Engineer: The target is a DUF2732 family protein: MTSNIELRNSANTKLTYARAIINTILNSAILDNEDIENTLEAALKLIEKANDNVAQINIEVPNA

The starting antibody Fv, numbered sequentially along each chain, is: VH: QVQLKESGPGLVAPSQSLSITCTVSGLSLTEYNINWVRQPPGKGLEWLGMINTKGKTVYNSTLKSRLSISKDNSKSQIFLKMNSLQTIDDARYYCVRSDKYIPILDYWGQGTLVTVSA VL: QAVVTQESALTTSPGETVTLTCRSSTGAVTEGDLANWVQEKPDHLFTGLIGATSIRIPGVPARFSGSLIGDKAALTITGAQTEDEAIYFCALVFKDEFVFGGGTKLTVL

Predicted starting complex, target first:
């Protein structure tokens, strides 16, 4: 059973990586369109997984 | 057990070209970028350039005219060529791995010393 | 070309918390500058510690952390150890190019 603290920390780590990926795209002059698409997809997957971590946090709302 | 090992000539005559080979193990050059960095004796670090997983290169803008970076994925080797060496180019030269997506300089080679002398 | 500036030397003691800083001539350091921290030990042994401001490289001790403090990138060593005596370089990324600072010599007495 993953604790709320572990879930929050895991989500924050993924969001940190996603921000770093996006900042890399914004700082780059050598990426072509395919590179940008693949790199954005990597960032999007991290954001989705962070959302999954947040959705598992147990608060005063019944689980589905 | 990621390893990067530089192999170079040691001594280079003034005005000649430098060629250094970085041999990597424990990683694929289709998944990681490779950077070159140098350190002159008693001084700080200078980034020279990078080759990405697709073979695209970026060079230090002040040295670009003298640098060429290439690789052979099947041999797990990356090559640095620098033209017109002078004594200011005395340094220990390093190859450095970085992540495919984020410029994080994580694993460093041991470096190879290059001295420019007559 | 941007100039990256670090303290030339700092002294700390075992168990103390010490913070090294990294400033940019172009303005405040942001997450967009993708700060890296690298450790140099004798003889010419370089180890990456932090990238992208705060991402700790796997295998790096948890006492090393990266952040932004004010206008600067910062490397904090919480509970410094004698083996942390080393030279620490920061690097900022400007349009794919790394620019290194001059390095900070950390002495642990």
């Amino acid at each position: 059973m993953t604790s709320n603290i572990e879930l929050r920390n895991s989500a924050n780590t993924k969001l940190t990586y996603a921000r770093a990926i996006i900042n890399t795209i914004l700082n780059s002059a050598i990426l072509d369109n395919e590179d940008i698409e693949n790199t954005l997809e990597a960032a999007l997957k991290l954001i989705e997984k962070a959302n999954d971590n947040v959705a598992q946090i147990n608060i005063e709302v019944p689980n589905a | 057990q990621v390893q990067l090992k530089e192999s170079g000539p040691g001594l280079v005559a003034p005005s000649q070209s430098l060629s250094i080979t970085c041999t990597v193990s424990g990683l694929s050059l289709t998944e990681y970028n490779i950077n070159w960095v140098r350190q002159p004796p008693g001084k700080g670090l200078e980034w020279l350039g990078m080759i990405n997983t697709k073979g695209k290169t970026v060079y230090n803008s002040t040295l670009k005219s003298r640098l060429s970076i290439s690789k052979d994925n099947s041999k797990s080797q990356i090559f640095l060529k620098m033209n017109s060496l002078q004594t200011i180019d005395d340094a220990r030269y390093y190859c450095v791995r970085s992540d495919k997506y984020i410029p994080i300089l994580d694993y460093w080679g041991q470096g190879t010393l290059v001295t420019v002398s007559a | 070309q941007a100039v990256v500036t670090q303290e030339s030397a700092l002294t700390t003691s075992p168990g103390e918390t010490v913070t090294l800083t990294c400033r940019s001539s172009t303005g405040a350091v942001t997450e967009g500058d993708l700060a890296n921290w690298v450790q140099e030990k004798p003889d010419h042994l370089f180890t990456g510690l932090i990238g992208a401001t705060s991402i700790r490289i796997p295998g790096v001790p948890a006492r090393f952390s990266g952040s932004l403090i004010g206008d600067k990138a910062a490397l904090t060593i919480t509970g410094a150890q004698t083996e942390d005596e080393a030279i620490y370089f920061c690097a900022l990324v400007f349009k794919d190019e790394f620019v290194f600072g001059g390095g900070t010599k950390l002495t642990v007495l």

Analyst: All structures and binding changes here are computed predictions, not observations.

Engineer: What does VL G32->I do? The glycine makes a backbone hydrogen bond with target N27.

Analyst: The modelled interface improves. Isoleucine keeps that bond and packs against target L26, probably covering hydrophobic surface that glycine leaves bare. The edit carries forward.

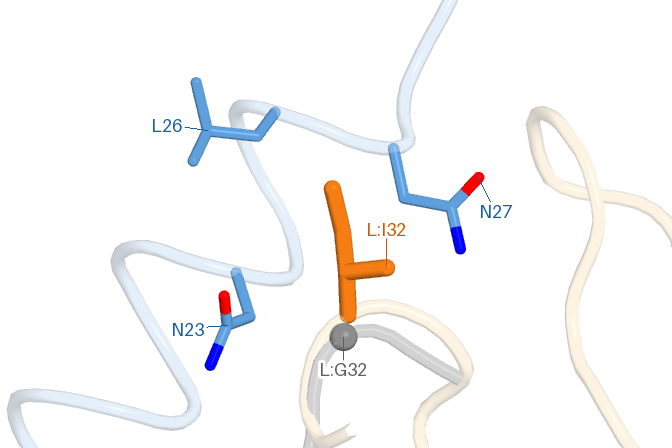
VL G32->I beside target N23, L26 and N27, with the old side chain gray, the new orange and the target blue. Here and below, any dashes link polar atoms that lie close in one sampled model; the text counts only contacts that most of the models share.

Engineer: Next is VH V58->T / VL I32->Y / VL L34->H. V58 touches target I30, I32 meets L26 and N27, and L34 rests on N23 and T24.

Analyst: This design is far less likely to bind, by the model. T58 and H34 keep their neighbors, but Y32 trades L26 for N23, and VL 32, 93, 95 and 96 all lose backbone bonds to target N27. That loss may explain it, though no edit is isolated.

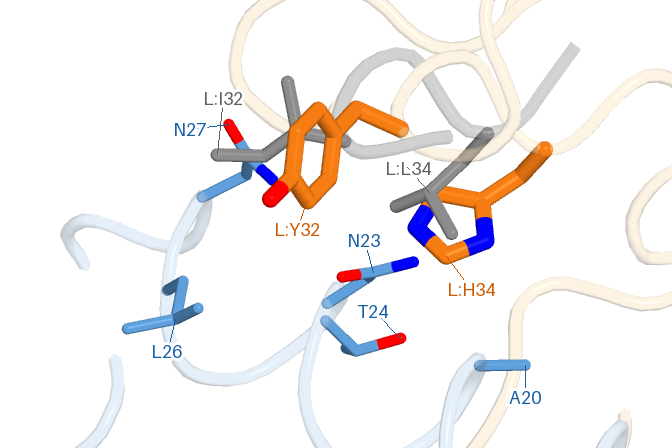
VL L34->H / VL I32->Y with target A20, N23, T24, L26 and N27.

Engineer: And VH I102->V / VL I55->M? I102 lies against target A20 and I21, and I55 against T16 and Y17.

Analyst: The modelled interface improves, and both edits stay. Their contacts persist, while V102 and VH D99 now pack against target Y17, with D99 also hydrogen-bonding to it. A smaller valine and flexible methionine may together accommodate the ring better.

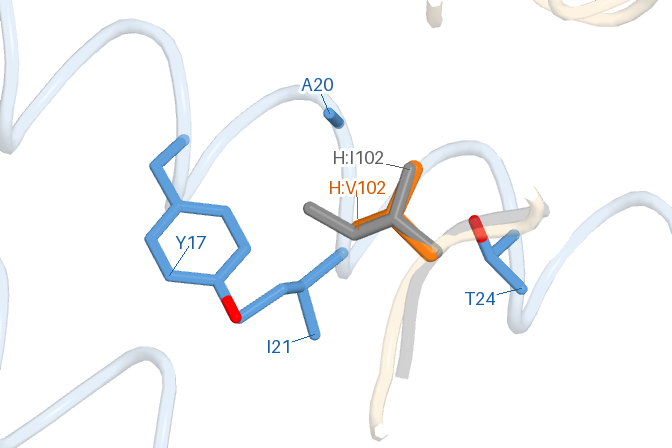
VH I102->V with target Y17, A20, I21 and T24.

Engineer: What about VH N52->S / VH K54->R / VH V58->P? N52 has no lasting contact, K54 currently salt-bridges target D35, and V58 touches I30.

Analyst: Binding becomes more likely, by the model, making this the best design so far. S52 stays clear of the target and P58 keeps I30, while R54 pairs with D32, E34 and D35. Arginine's broad charged group plausibly suits this acidic patch, but the edits share the credit.

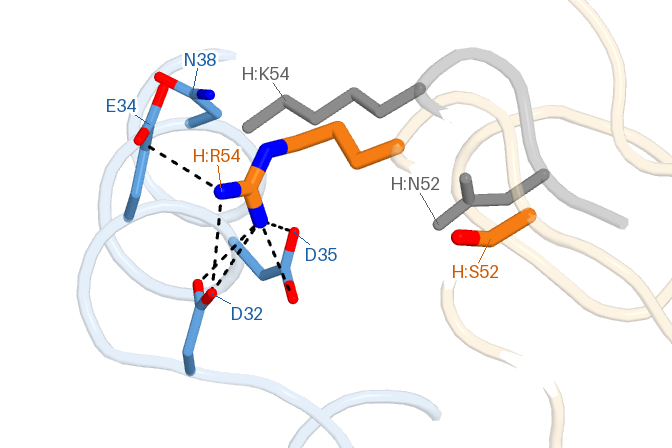
VH K54->R / VH N52->S with target D32, E34, D35 and N38.

Engineer: Consider VL L34->Y / VL D96->G. L34 contacts target N23 and T24. D96, in CDR-L3, hydrogen-bonds with N27, S28 and A29 and packs against S28 and I30.

Analyst: The modelled interface deteriorates sharply. Y34 hydrogen-bonds to target T24, but G96 makes no stable contact, and VH P58, VH P103 and VL I32 lose packing. The new bonds probably cannot repay releasing the target's loop.

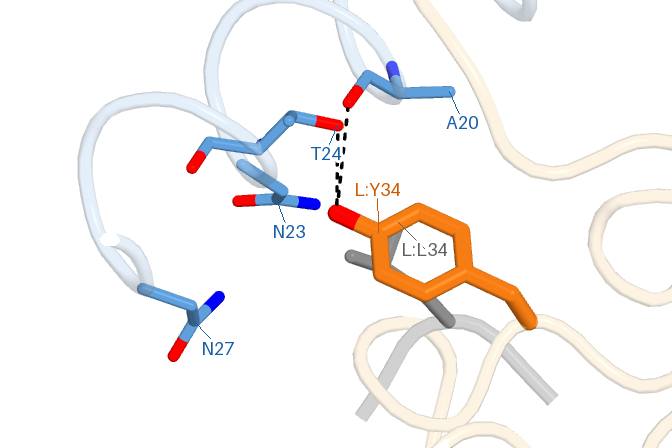
VL L34->Y with target A20, N23, T24 and N27.

Engineer: How does VL I32->A / VL D96->N fare? I32 covers target L26 and bonds to N27; D96 holds the N27 to I30 stretch.

Analyst: It is much less likely to bind, by the model. A32 keeps the backbone bond but loses L26, and N96 merely packs against A29. Asparagine matches aspartate's size, so the carboxylate may matter, although the shortened VL 32 could also contribute.

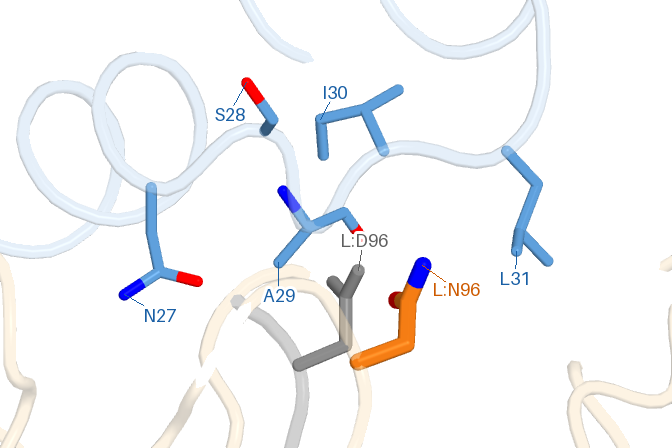
VL D96->N with target N27, S28, A29, I30 and L31.

Engineer: Take VL M55->I / VL F98->W. M55 sits on target T16 and Y17, while F98 has no regular contact.

Analyst: Here the modelled interface deteriorates. I55 touches the same residues and W98 stays off the target, but VH D99 stops packing against Y17. Methionine may support that arrangement, though an indirect effect of tryptophan remains possible.

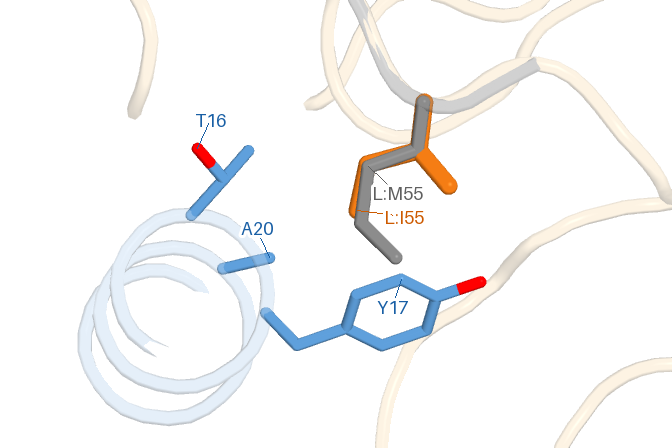
VL M55->I with target T16, Y17 and A20.

Engineer: What of VH D99->K / VL D33->Y / VL D96->E? D99 bonds to and packs against target Y17, D33 grazes N27, and D96 grips the loop.

Analyst: The model rates binding as less likely. K99 hardly reaches target Y17, and Y33 remains peripheral. E96 retains the S28, A29 and I30 contacts but loses the backbone bond to N27. Either lost hydrogen bond could be responsible.

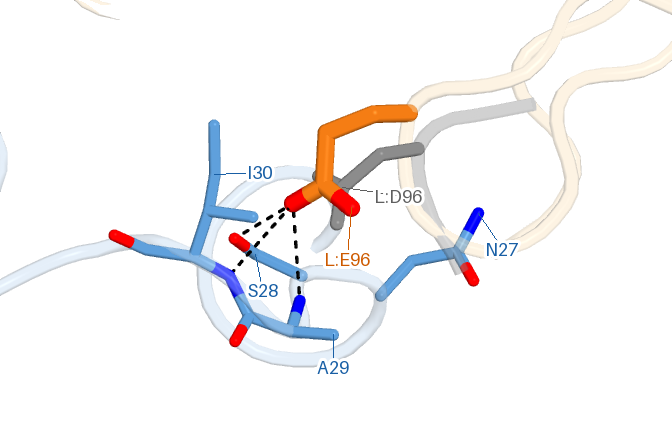
VL D96->E with target N27, S28, A29 and I30.

Engineer: And VH V102->Y alone? This CDR-H3 valine nestles against target Y17, A20 and I21.

Analyst: The modelled interface deteriorates greatly. Tyrosine touches the same residues, but VH D99 loses target Y17 and VL M55 loses T16. The ring probably crowds a space suited to a small side chain.

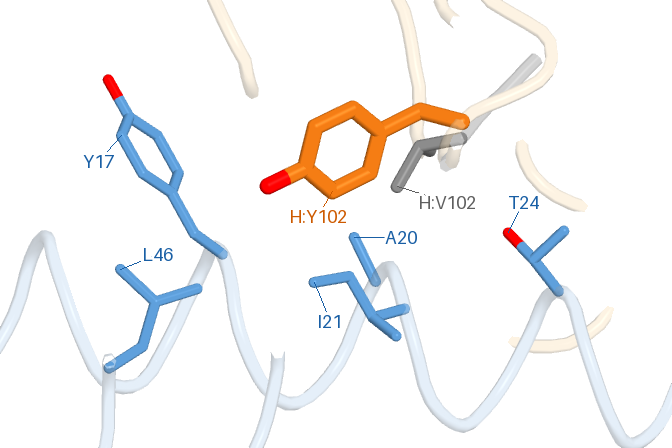
VH V102->Y with target Y17, A20, I21, T24 and L46.

Engineer: What happens with VL D33->Q? The aspartate only brushes target N27.

Analyst: The modelled interface is about as good as before, and the edit is not kept. Glutamine is equally marginal, despite some extra packing by its neighbors, so the charge here seems unimportant.

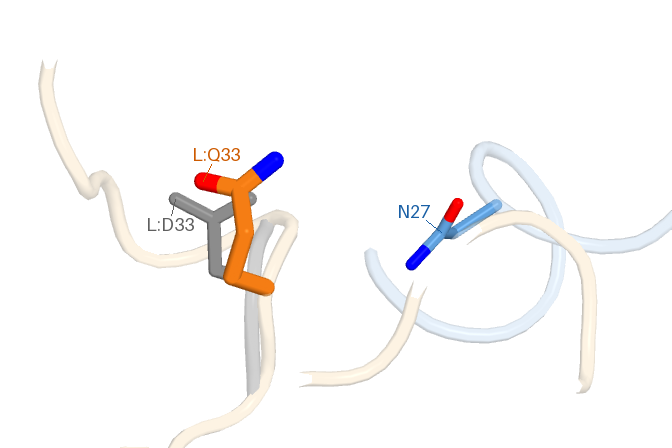
VL D33->Q beside target N27.

Engineer: Suppose VL L34->Y comes by itself, replacing the leucine against target N23 and T24.

Analyst: Binding is less likely, by the model. Y34 hydrogen-bonds with target A20, N23 and T24, but VH P103 loses T24, and VL I32 loses L26 and its N27 bond. Its bulk apparently displaces useful neighbors. The drop is smaller than with D96->G included, suggesting that glycine carries its own cost.

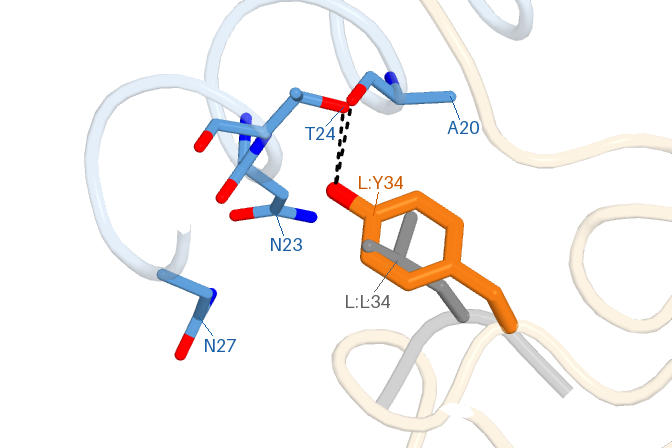
VL L34->Y against target A20, N23, T24 and N27.

Engineer: How about VH D99->S? The aspartate packs and hydrogen-bonds with target Y17.

Analyst: That makes the modelled interface deteriorate. Serine scarcely contacts Y17, and VL I32 also slips off target L26. Serine is probably too short to replace the carboxylate as the tyrosine's partner.

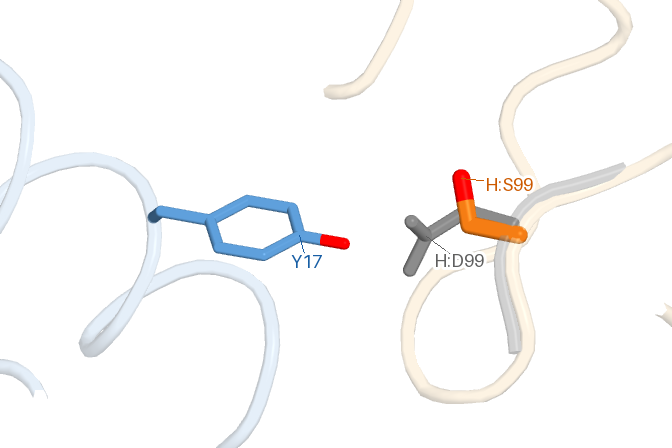
VH D99->S beside target Y17.

Engineer: Now VH R54->K / VH V102->I / VL I32->R. R54 pairs with target D32, E34 and D35; V102 touches Y17, A20 and I21; I32 meets L26 and N27.

Analyst: By the model, this is far less likely to bind. K54 pairs only with target D35, and I102 keeps valine's contacts. R32 adds a hydrogen bond to L26's backbone, but VL D96 loses its N27 bond. Weaker charge pairing and a disturbed loop may both contribute.

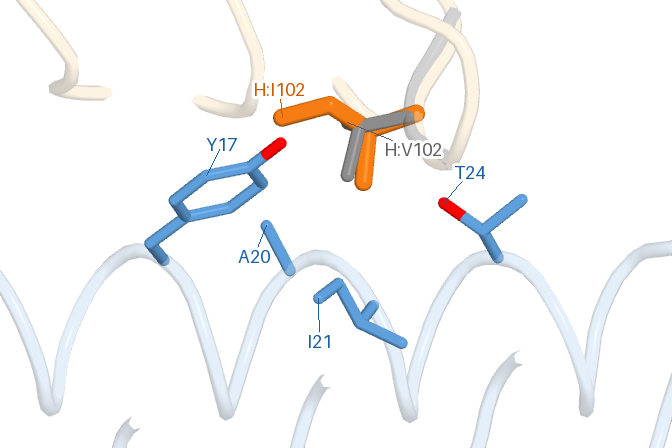
VH V102->I with target Y17, A20, I21 and T24.

Engineer: What does VH D99->M / VL E31->Y do? D99 bonds to target Y17, and E31 forms a salt bridge with R19.

Analyst: The modelled interface deteriorates. Both replacements pack against the same partners, but the hydrogen bond and salt bridge disappear. Packing alone seems a poor substitute, though the costs cannot be separated.

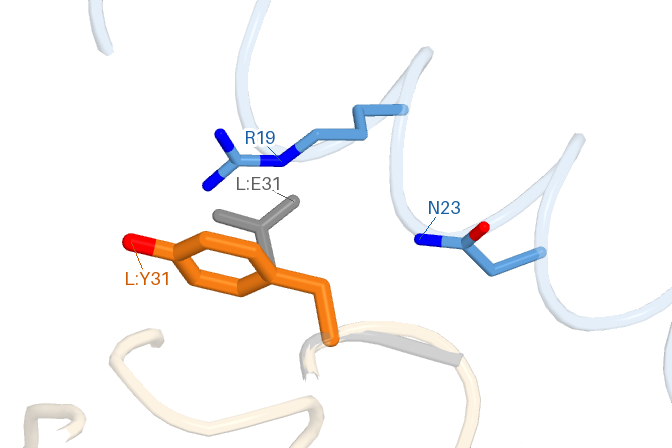
VL E31->Y with target R19 and N23.

Engineer: And VL S54->G / VL K95->L? S54 skims target T16, and K95 makes a backbone bond with N27.

Analyst: The likelihood of binding is essentially unchanged, by the model, so neither edit stays. G54 has no persistent contact. L95 adds packing against target N27 and S28 and keeps the bond, which presumably needs no particular side chain.

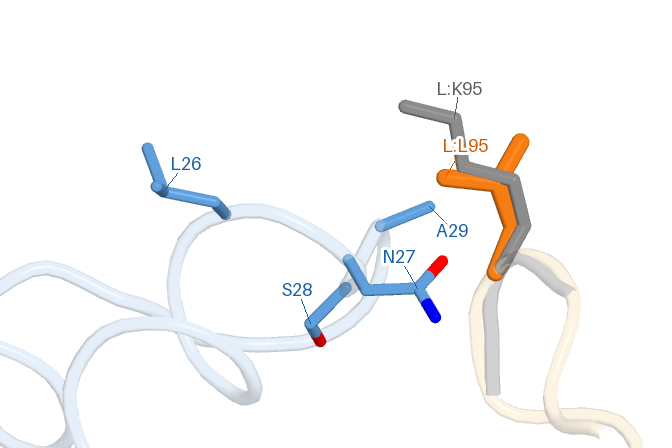
VL K95->L with target L26, N27, S28 and A29.

Engineer: Which design is best overall?

Analyst: The one carrying VH N52->S / VH K54->R / VH V58->P / VH I102->V / VL G32->I / VL I55->M. It is far more likely to bind than the start, by the model, and its predicted interface is confident: VH: QVQLKESGPGLVAPSQSLSITCTVSGLSLTEYNINWVRQPPGKGLEWLGMISTRGKTPYNSTLKSRLSISKDNSKSQIFLKMNSLQTIDDARYYCVRSDKYVPILDYWGQGTLVTVSA VL: QAVVTQESALTTSPGETVTLTCRSSTGAVTEIDLANWVQEKPDHLFTGLIGATSMRIPGVPARFSGSLIGDKAALTITGAQTEDEAIYFCALVFKDEFVFGGGTKLTVL

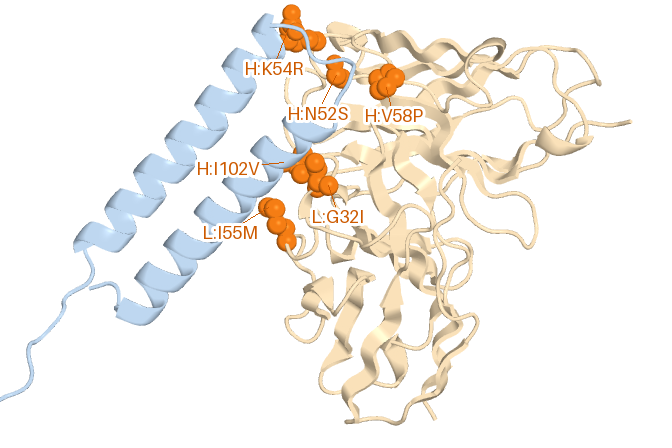
The final complex, with the target pale blue, the binder pale orange and side chains differing from the start as orange spheres.

Engineer: What does this target want from a binder?

Analyst: Along its helices, the predictions favor compact hydrophobic side chains: VH V102 against target Y17, A20 and I21, VL L34 against N23 and T24, and VL I32 against L26. VL M55 covers T16 and Y17, while VH Y101 and P103, never varied, supply further packing.

They also favor specific polar partners: VH D99 for target Y17, VL D96 for the N27 to I30 loop, and backbone bonds to N27 from VL 32, 93, 95 and 96. VH R54 and K56 complement the acidic patch, and VL E31 pairs with R19, though these are not tested singly.

The predictions argue against tyrosine at VH 102 or VL 34, replacing the aspartates at VH 99 and VL 96, and gaining contacts at the expense of the bonds to target N27.